# Designing a nanobody against a bacterial ferredoxin

The target is a 2Fe-2S ferredoxin from Pseudomonadota, a member of a family of small electron carriers. The binder is a nanobody of 118 residues.

Target sequence: MPTITFITAEGKEHAVTAEIGRSVMEIALEKSIPGVVAECNGSAACATCHCYFDPAFVEAIGPIGEHESDMLDFTASPRRPESRLSCQIRVADALHGMTVRIPAVQ

Starting binder: QVQLVESGGGLVQAGGSLRLSCAASRSLSIFDVVGWYRQAPGKQRELVADIDDDGSTMYADSVKGRFTIARDNAKNTAYLQMNSLKPEDTAVYYCNAVRYGERPRALWGQGTQVTVSS

Modelled complex:
């Protein structure tokens, strides 16, 4: 199972093993990672699961969809090129070693 | 295709400084994010710092306040200024450039060795 490392806004690292096929948001919630909120339960109808994803994994993560991109303009933390809604990113073997930075505010 | 070539690595005493350069063979401005990663023997590659096309930066906590990333699109070069170096900074440092969009791409340099002696 891939290892994903969540980095909180305070800089604390939480390395977890992640079940393939689950969303990154679901893994963060199951492991009680501080700072991840999921007000829409992963529907992508709100922007409360925003995280910064390691740019090195851009090919494995794949392109952003138009709806997700529109929602990212409304995140509480600044949008960056590496911003994604964590509910939209599925765990796969290709994501092993990825770091995910959690914004200070959701 | 664009190629990335790192330079500026070497051996330095603890507390010293090095400046790494990453030269792109073509326009660096086509990339949304340029960054530096490092990998020590037997460890996973980790992000050190990155900078987007607006100049916004991110740093690993282990390097905050000691390292500075800069991007000079006019020279097609990115830089990593490394100050107050520690033995734990010893690694191969890789430049990385990322373009998002319909066909996301990540490009890597060959790496440059940085060794910090105690």
């Amino acid at each position: 199972m891939p290892t994903i490392t969540f980095i909180t806004a305070e800089g604390k690292e939480h390395a977890v093993t992640a079940e393939i096929g689950r969303s990154v948001m679901e893994i963060a919630l199951e492991k009680s990672i501080p700072g991840v909120v999921a007000e829409c339960n992963g529907s992508a109808a709100c922007a409360t699961c925003h995280c910064y994803f390691d740019p090195a994994f851009v090919e494995a993560i794949g392109p952003i969809g138009e709806h997700e991109s529109d929602m990212l303009d409304f995140t509480a933390s600044p949008r960056r090129p590496e911003s994604r809604l964590s509910c939209q990113i599925r765990v796969a073997d290709a994501l092993h070693g990825m770091t995910v930075r959690i914004p200070a505010v959701q | 295709q664009v190629q990335l070539v790192e330079s500026g690595g070497g051996l330095v005493q603890a507390g010293g400084s090095l400046r790494l350069s990453c030269a792109a063979s073509r326009s660096l401005s086509i990339f949304d994010v340029v960054g530096w990663y490092r990998q020590a023997p037997g460890k996973q590659r980790e992000l050190v710092a990155d900078i987007d096309d607006d100049g916004s930066t991110m740093y690993a906590d282990s390097v905050k306040g000691r390292f500075t990333i800069a991007r000079d699109n006019a020279k097609n070069t990115a830089y990593l200024q490394m100050n107050s170096l520690k033995p734990e900074d010893t690694a191969v440092y890789y430049c990385n450039a990322v373009r998002y969009g319909e066909r996301p791409r990540a490009l890597w340099g060959q790496g440059t060795q940085v060794t910090v002696s105690s």

The site consists mostly of loops, including target Asp54, Pro55, Ala56, Gly62, Pro63, Arg80, Pro81, Glu82 and His96, with Val58 and Glu59 in a helix and Arg101 on a strand. Numbering runs sequentially along each chain and follows no antibody scheme.

All structures here are computed, so every effect on binding is a prediction and none is a measurement. Each mutant is made from the baseline, the best binder so far, and compared with it.

## Mutant 1

Q: If p.Ala106Lys goes into the binder, is the complex predicted to be more or less stable?

A: Much less stable. Ala106, in CDR3, hydrogen-bonds through its backbone to target Glu59. Lysine might seem a natural partner for that glutamate, but the mutant cannot be placed reliably on the target. Its long side chain may not fit so close to the helix.

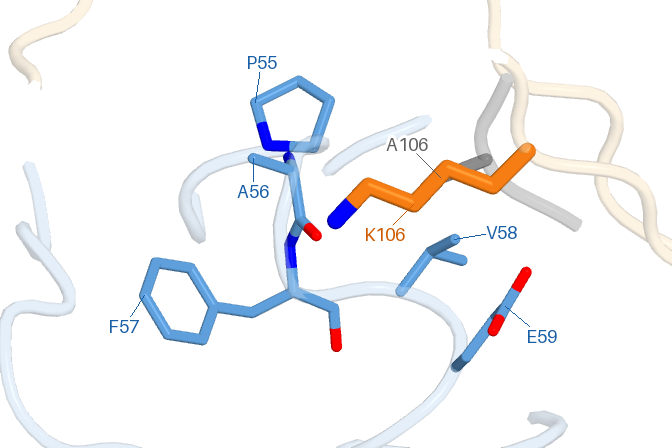
The p.Ala106Lys mutant is laid onto the earlier pose, with the old side chain gray, the new one orange, and target residues including Val58 and Glu59 blue. Here and below, any dashes link polar atoms that lie close in one sampled model; the discussion ignores those that don't recur across predictions.

## Mutant 2

Q: Is predicted binding lower or higher after p.Ser56Asp?

A: Lower. Ser56, in CDR2, hydrogen-bonds to target Arg80, whereas the aspartate mutant has no dependable binding mode. Binder Asp50 and Asp52 already pair with that arginine, so another carboxylate may concentrate too much negative charge.

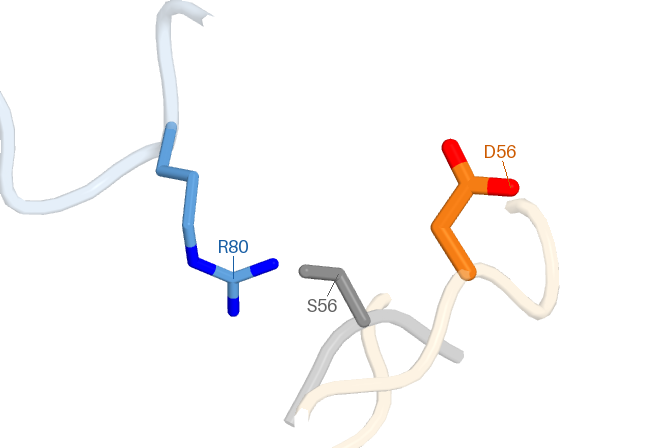
The p.Ser56Asp mutation is shown with target Arg80.

## Mutant 3

Q: How is p.Tyr100Asp expected to bind compared with the baseline?

A: Far more weakly. The CDR3 tyrosine rests against target Val58, Pro81 and Glu82, and with aspartate the model finds no convincing arrangement. A short, charged group is probably a poor match for two nonpolar residues and an acid.

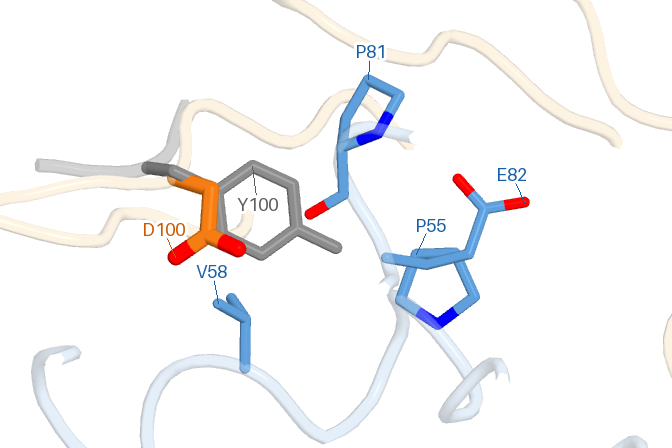
The p.Tyr100Asp mutation appears with target Pro55, Val58, Pro81 and Glu82.

## Mutant 4

Q: What does p.Asp50Thr/p.Pro104Asp do to predicted affinity?

A: It lowers it sharply, and the binding geometry becomes uncertain. Threonine removes the salt bridge between CDR2 Asp50 and target Arg80. Aspartate puts a charge where CDR3 Pro104 fits against target Val58, Gly62 and Pro63. Either mutation, or both, could be responsible.

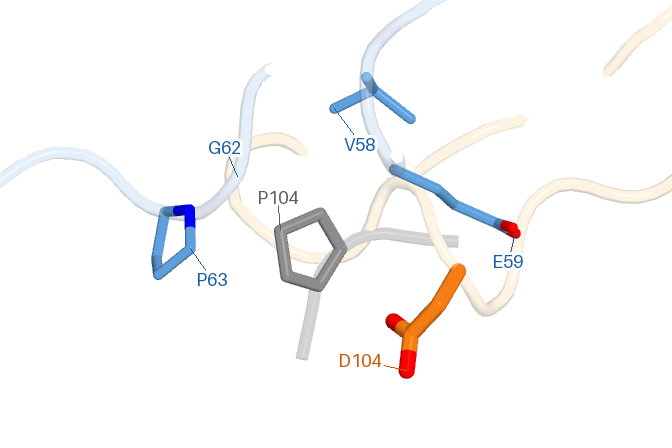
The p.Pro104Asp mutation is laid onto the earlier pose near target Val58, Glu59, Gly62 and Pro63.

## Mutant 5

Q: With p.Asp50Tyr, is the modeled complex more or less stable?

A: Much more stable. Asp50 pairs with target Arg80 but also lies near the like charge of target Glu82. Tyrosine gives up the salt bridge, packs against target Pro55 and Glu82, and hydrogen-bonds to Glu82. The gain plausibly comes from replacing a repulsion with a snug, polar contact. This mutant becomes the baseline.

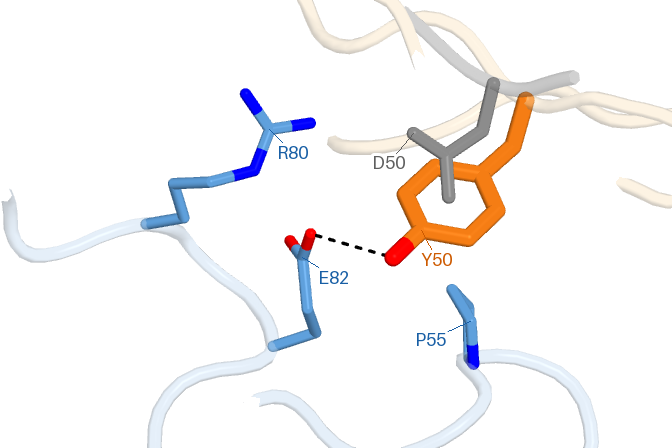
The p.Asp50Tyr mutation is shown with target Pro55, Arg80 and Glu82.

## Mutant 6

Q: Is computed binding lower or higher after p.Ser56Gly?

A: Higher. In the new baseline, Ser56 only grazes target Arg80, and glycine does the same, so the contacts do not explain the gain. Glycine may let CDR2 turn more comfortably. The mutation is kept alongside Tyr50.

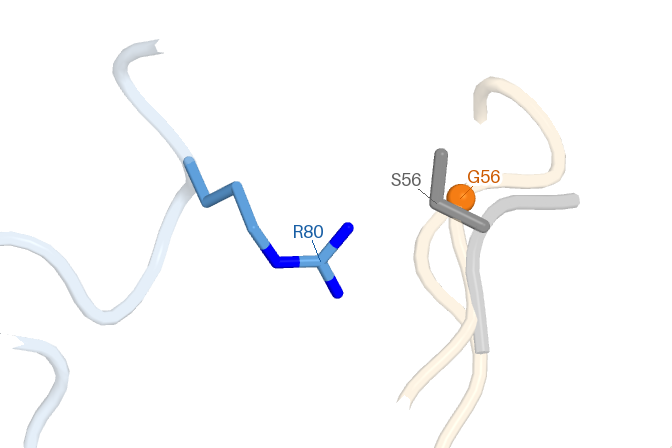
The p.Ser56Gly mutation appears with target Arg80.

## Mutant 7

Q: How does p.Val33Ile/p.Asp52Tyr compare with the baseline in predicted binding?

A: It binds more tightly. In CDR1, isoleucine keeps valine's contact with target Pro55 and trades target Pro81 for Glu82. In CDR2, Asp52 forms a salt bridge with target Arg80 and touches Pro81, while tyrosine lies across Arg80, Pro81 and Glu82 and hydrogen-bonds to Glu82. Broader packing may outweigh the lost charge pair, though neither mutation can be credited alone. Both join the baseline.

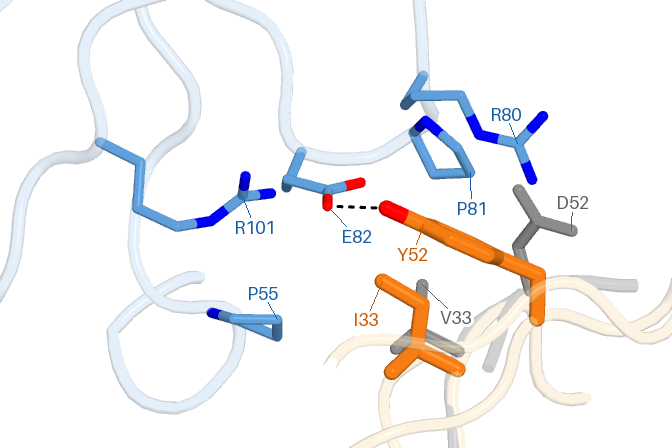
The p.Val33Ile/p.Asp52Tyr pair is shown with target Pro55, Arg80, Pro81 and Glu82.

## Mutant 8

Q: What does p.Tyr50Asn/p.Tyr52Phe do to expected affinity?

A: It lowers it greatly. Baseline Tyr50 hydrogen-bonds to target Glu82 and Arg101, but asparagine merely brushes target Pro55. Phe52, lacking a hydroxyl, retains only its packing against Glu82. Binder Asp32 also leaves target Pro81, and binder Ile33 leaves Glu82. The whole patch seems to loosen, although each mutation's share is unknown.

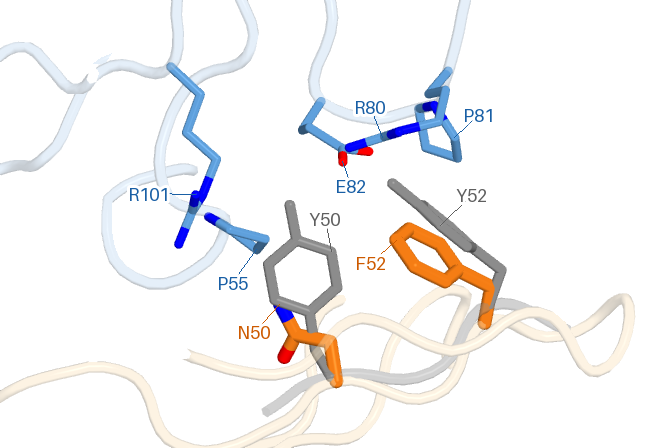
The p.Tyr50Asn/p.Tyr52Phe pair appears with target Pro55, Arg80, Pro81, Glu82 and Arg101.

## Mutant 9

Q: If p.Tyr50Asp goes in, is the complex predicted to be more or less stable?

A: Much less stable, with no trustworthy placement on the target. This reversion removes the ring that meets target Pro55 and the bonds to target Glu82 and Arg101, and it probably restores the repulsion with Glu82. Tyr50 therefore still matters after its neighbors have changed.

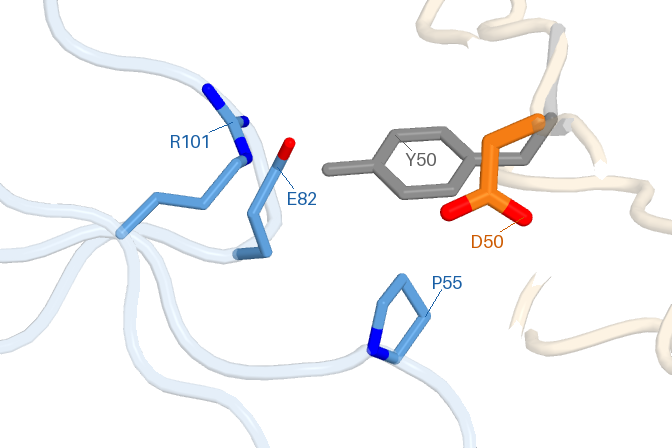
The p.Tyr50Asp mutant is laid onto the earlier pose near target Pro55, Glu82 and Arg101.

## Mutant 10

Q: Is modeled binding lower or higher after p.Ile33Phe/p.Arg105Lys?

A: Far lower. Phe33 adds target Pro81 to isoleucine's partners, and CDR3 Lys105 forms a salt bridge with target Glu59, which arginine hardly reaches. However, binder Tyr50 loses its hydrogen bond and packing with target Glu82, and binder Asp32 loses Pro81. The larger ring may displace its neighbors, but this pair cannot isolate the cause.

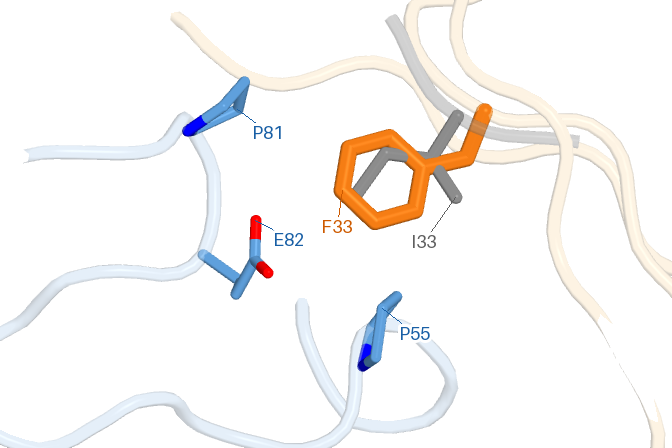
The p.Ile33Phe mutation is shown with target Pro55, Pro81 and Glu82.

## Mutant 11

Q: How is p.Arg99Thr predicted to bind compared with the baseline?

A: About as well. Arginine and threonine both make only marginal contact with target Val58, so this CDR3 side chain seems to contribute little. The baseline keeps Arg99.

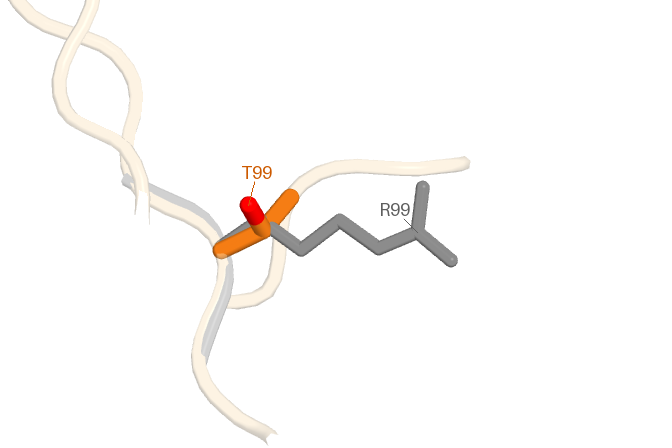
The p.Arg99Thr mutation is shown with no target residue close enough to draw.

## Mutant 12

Q: What does p.Arg105His do to computed affinity?

A: Nothing meaningful. Histidine, like arginine, just skims target Val58 and Glu59, which suggests there is little interaction to lose. Arg105 stays.

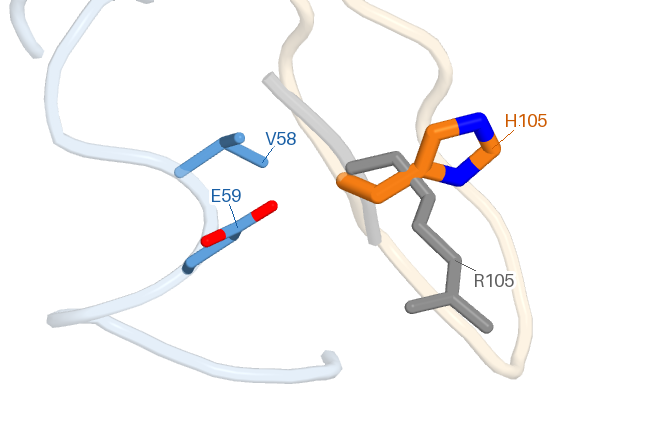
The p.Arg105His mutation appears with target Val58 and Glu59.

## Mutant 13

Q: With p.Tyr52Glu, is the modeled complex more or less stable?

A: Less stable. Glutamate still lies against target Arg80 and Pro81 and gains a salt bridge with Arg80. Yet it exchanges tyrosine's packing and hydrogen bond with target Glu82 for a nearby like charge, and binder Asp32 loses Pro81. The bridge apparently cannot make up for these costs.

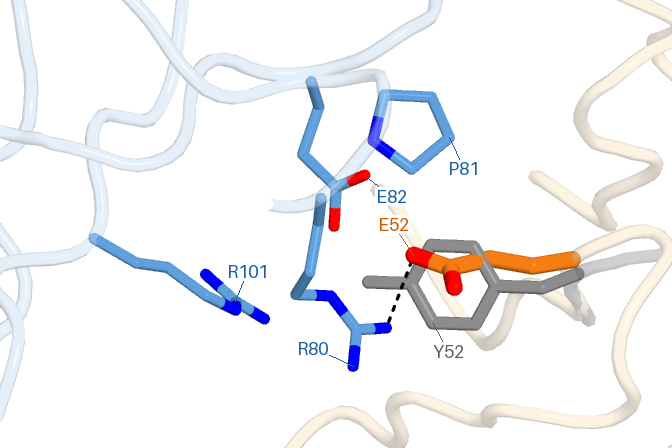
The p.Tyr52Glu mutation is shown with target Arg80, Pro81 and Glu82.

## Mutant 14

Q: Is predicted binding lower or higher after p.Tyr52Lys?

A: Much lower. Lysine keeps none of tyrosine's contacts and brings positive charge near target Arg80. Binder Asp32 and Ile33 also lose target Pro81 and Glu82, respectively. With Arg80 and Glu82 so close together, either charge at binder position 52 seems to meet a repelling neighbor.

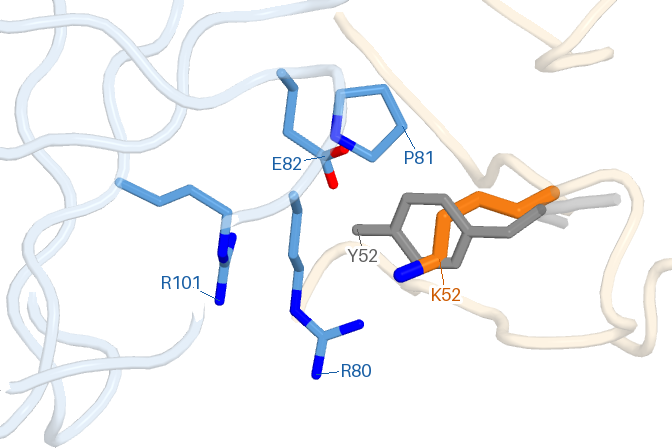
The p.Tyr52Lys mutation appears with target Arg80, Pro81 and Glu82.

## Mutant 15

Q: How is p.Ile33Trp expected to bind compared with the baseline?

A: Far more weakly. Isoleucine tucks against target Pro55 and Glu82, while the tryptophan mutant yields no credible pose. The space is probably too small for a large ring, which would also fit the result for the Phe33 pair.

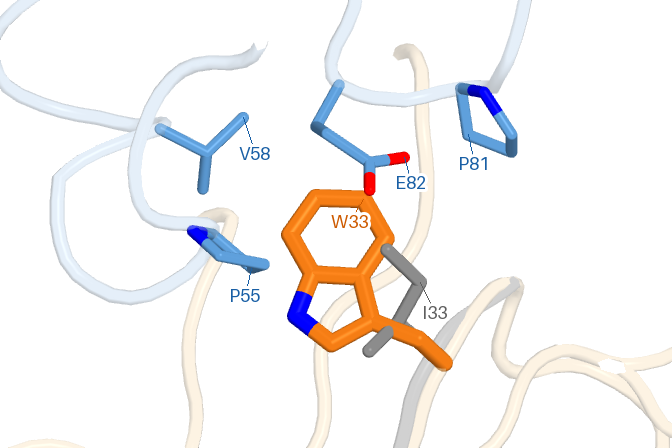
The p.Ile33Trp mutant is laid onto the earlier pose near target Pro55, Val58, Pro81 and Glu82.

## Mutant 16

Q: What does p.Asp54Glu do to the binder's predicted affinity?

A: It lowers it. At this CDR2 position, both acids form a salt bridge with target Arg80, so the contacts leave the loss unexplained. The longer side chain may pay more in flexibility to make the same bridge.

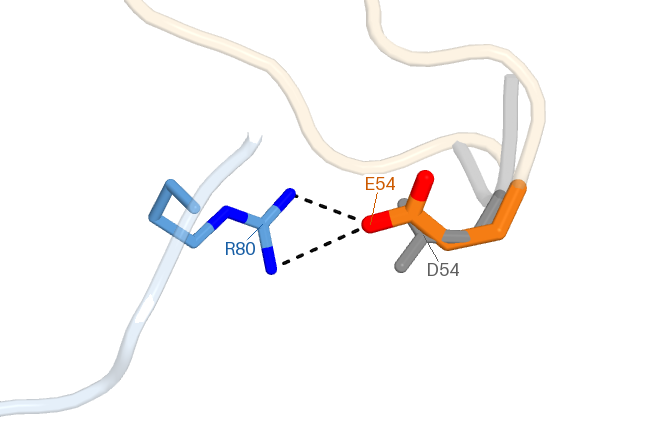
The binder's p.Asp54Glu mutation is shown with target Arg80.

## Mutant 17

Q: If p.Tyr100Arg goes in, is the complex predicted to be more or less stable?

A: Much less stable. Arginine could in principle pair with target Glu82, but no reliable complex emerges. Both charges tried here fare badly, suggesting that the surface formed by target Val58, Pro81 and Glu82 prefers a neutral ring.

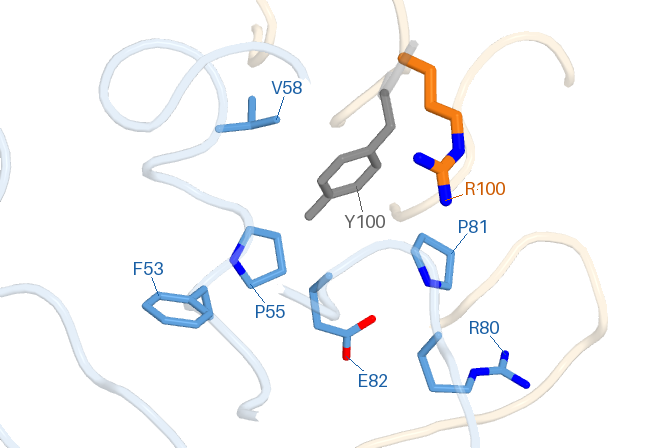
The p.Tyr100Arg mutant is laid onto the earlier pose near target Val58, Arg80, Pro81 and Glu82.

## Mutant 18

Q: Is computed binding lower or higher after p.Tyr100Phe/p.Ala106Thr?

A: Lower. Phe100 keeps tyrosine's partners and adds target Pro55, while Thr106 keeps the backbone bond to target Glu59 and also presses against it. Meanwhile, binder Ile33 loses target Glu82 and binder Pro104 loses target Gly62. The loops may shift unfavorably, but neither mutation can be singled out.

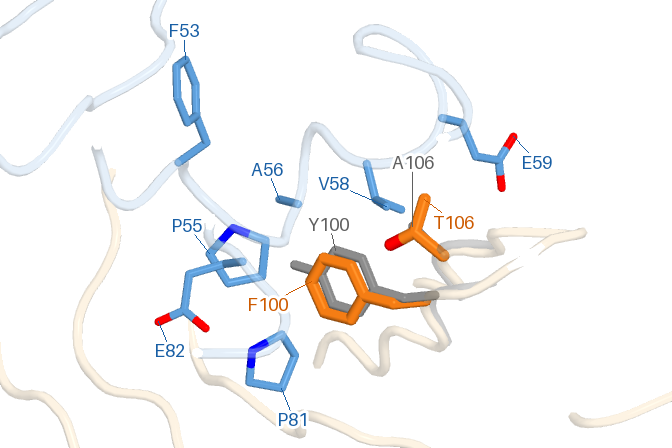
The p.Tyr100Phe/p.Ala106Thr pair appears with target Pro55, Val58, Glu59, Pro81 and Glu82.

## The final design

The best design is mutant 7, which carries p.Val33Ile/p.Asp50Tyr/p.Asp52Tyr/p.Ser56Gly relative to the start. It is predicted to bind far better than the starting binder, with a confidently modeled interface.

Final binder: QVQLVESGGGLVQAGGSLRLSCAASRSLSIFDIVGWYRQAPGKQRELVAYIYDDGGTMYADSVKGRFTIARDNAKNTAYLQMNSLKPEDTAVYYCNAVRYGERPRALWGQGTQVTVSS

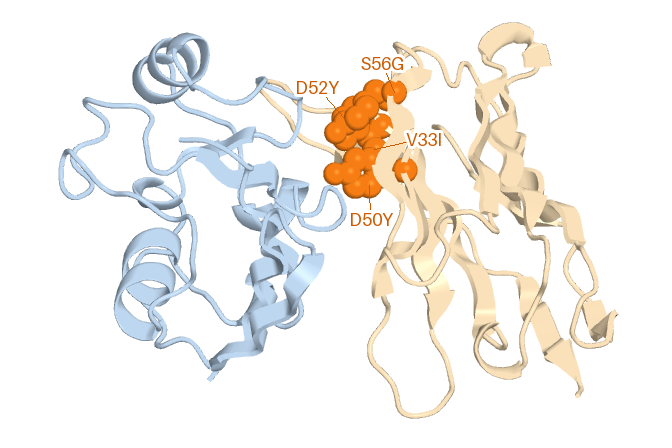
The final complex shows the target in pale blue, the binder in pale orange, and the side chains that differ from the start as orange spheres.

## What this target wants

The predictions favor neutral aromatic side chains around target Pro55, Val58, Pro81 and Glu82. Binder Tyr50 has the clearest support, and both it and Tyr52 combine packing with a hydrogen bond to Glu82. Tyr100 covers the adjoining surface. Position 33 appears to suit a medium aliphatic residue such as isoleucine, position 56 glycine, and position 106 its small alanine. Binder Asp54 is preferred to glutamate as the partner for target Arg80.

The final model also retains binder Val98 and Pro104 against target Val58, and framework contacts from Tyr37, Gln44 and Trp108, although none of these is tested alone. Positions 99 and 105 tolerate the single mutations tried.

The predictions argue against acid at binder positions 50 and 56, either charge at 52 or 100, lysine at 106, and bulky rings at 33. On this mixed surface, a new salt bridge or extra contact does not ensure better predicted binding, especially when neighboring residues lose their hold on target Pro81 and Glu82.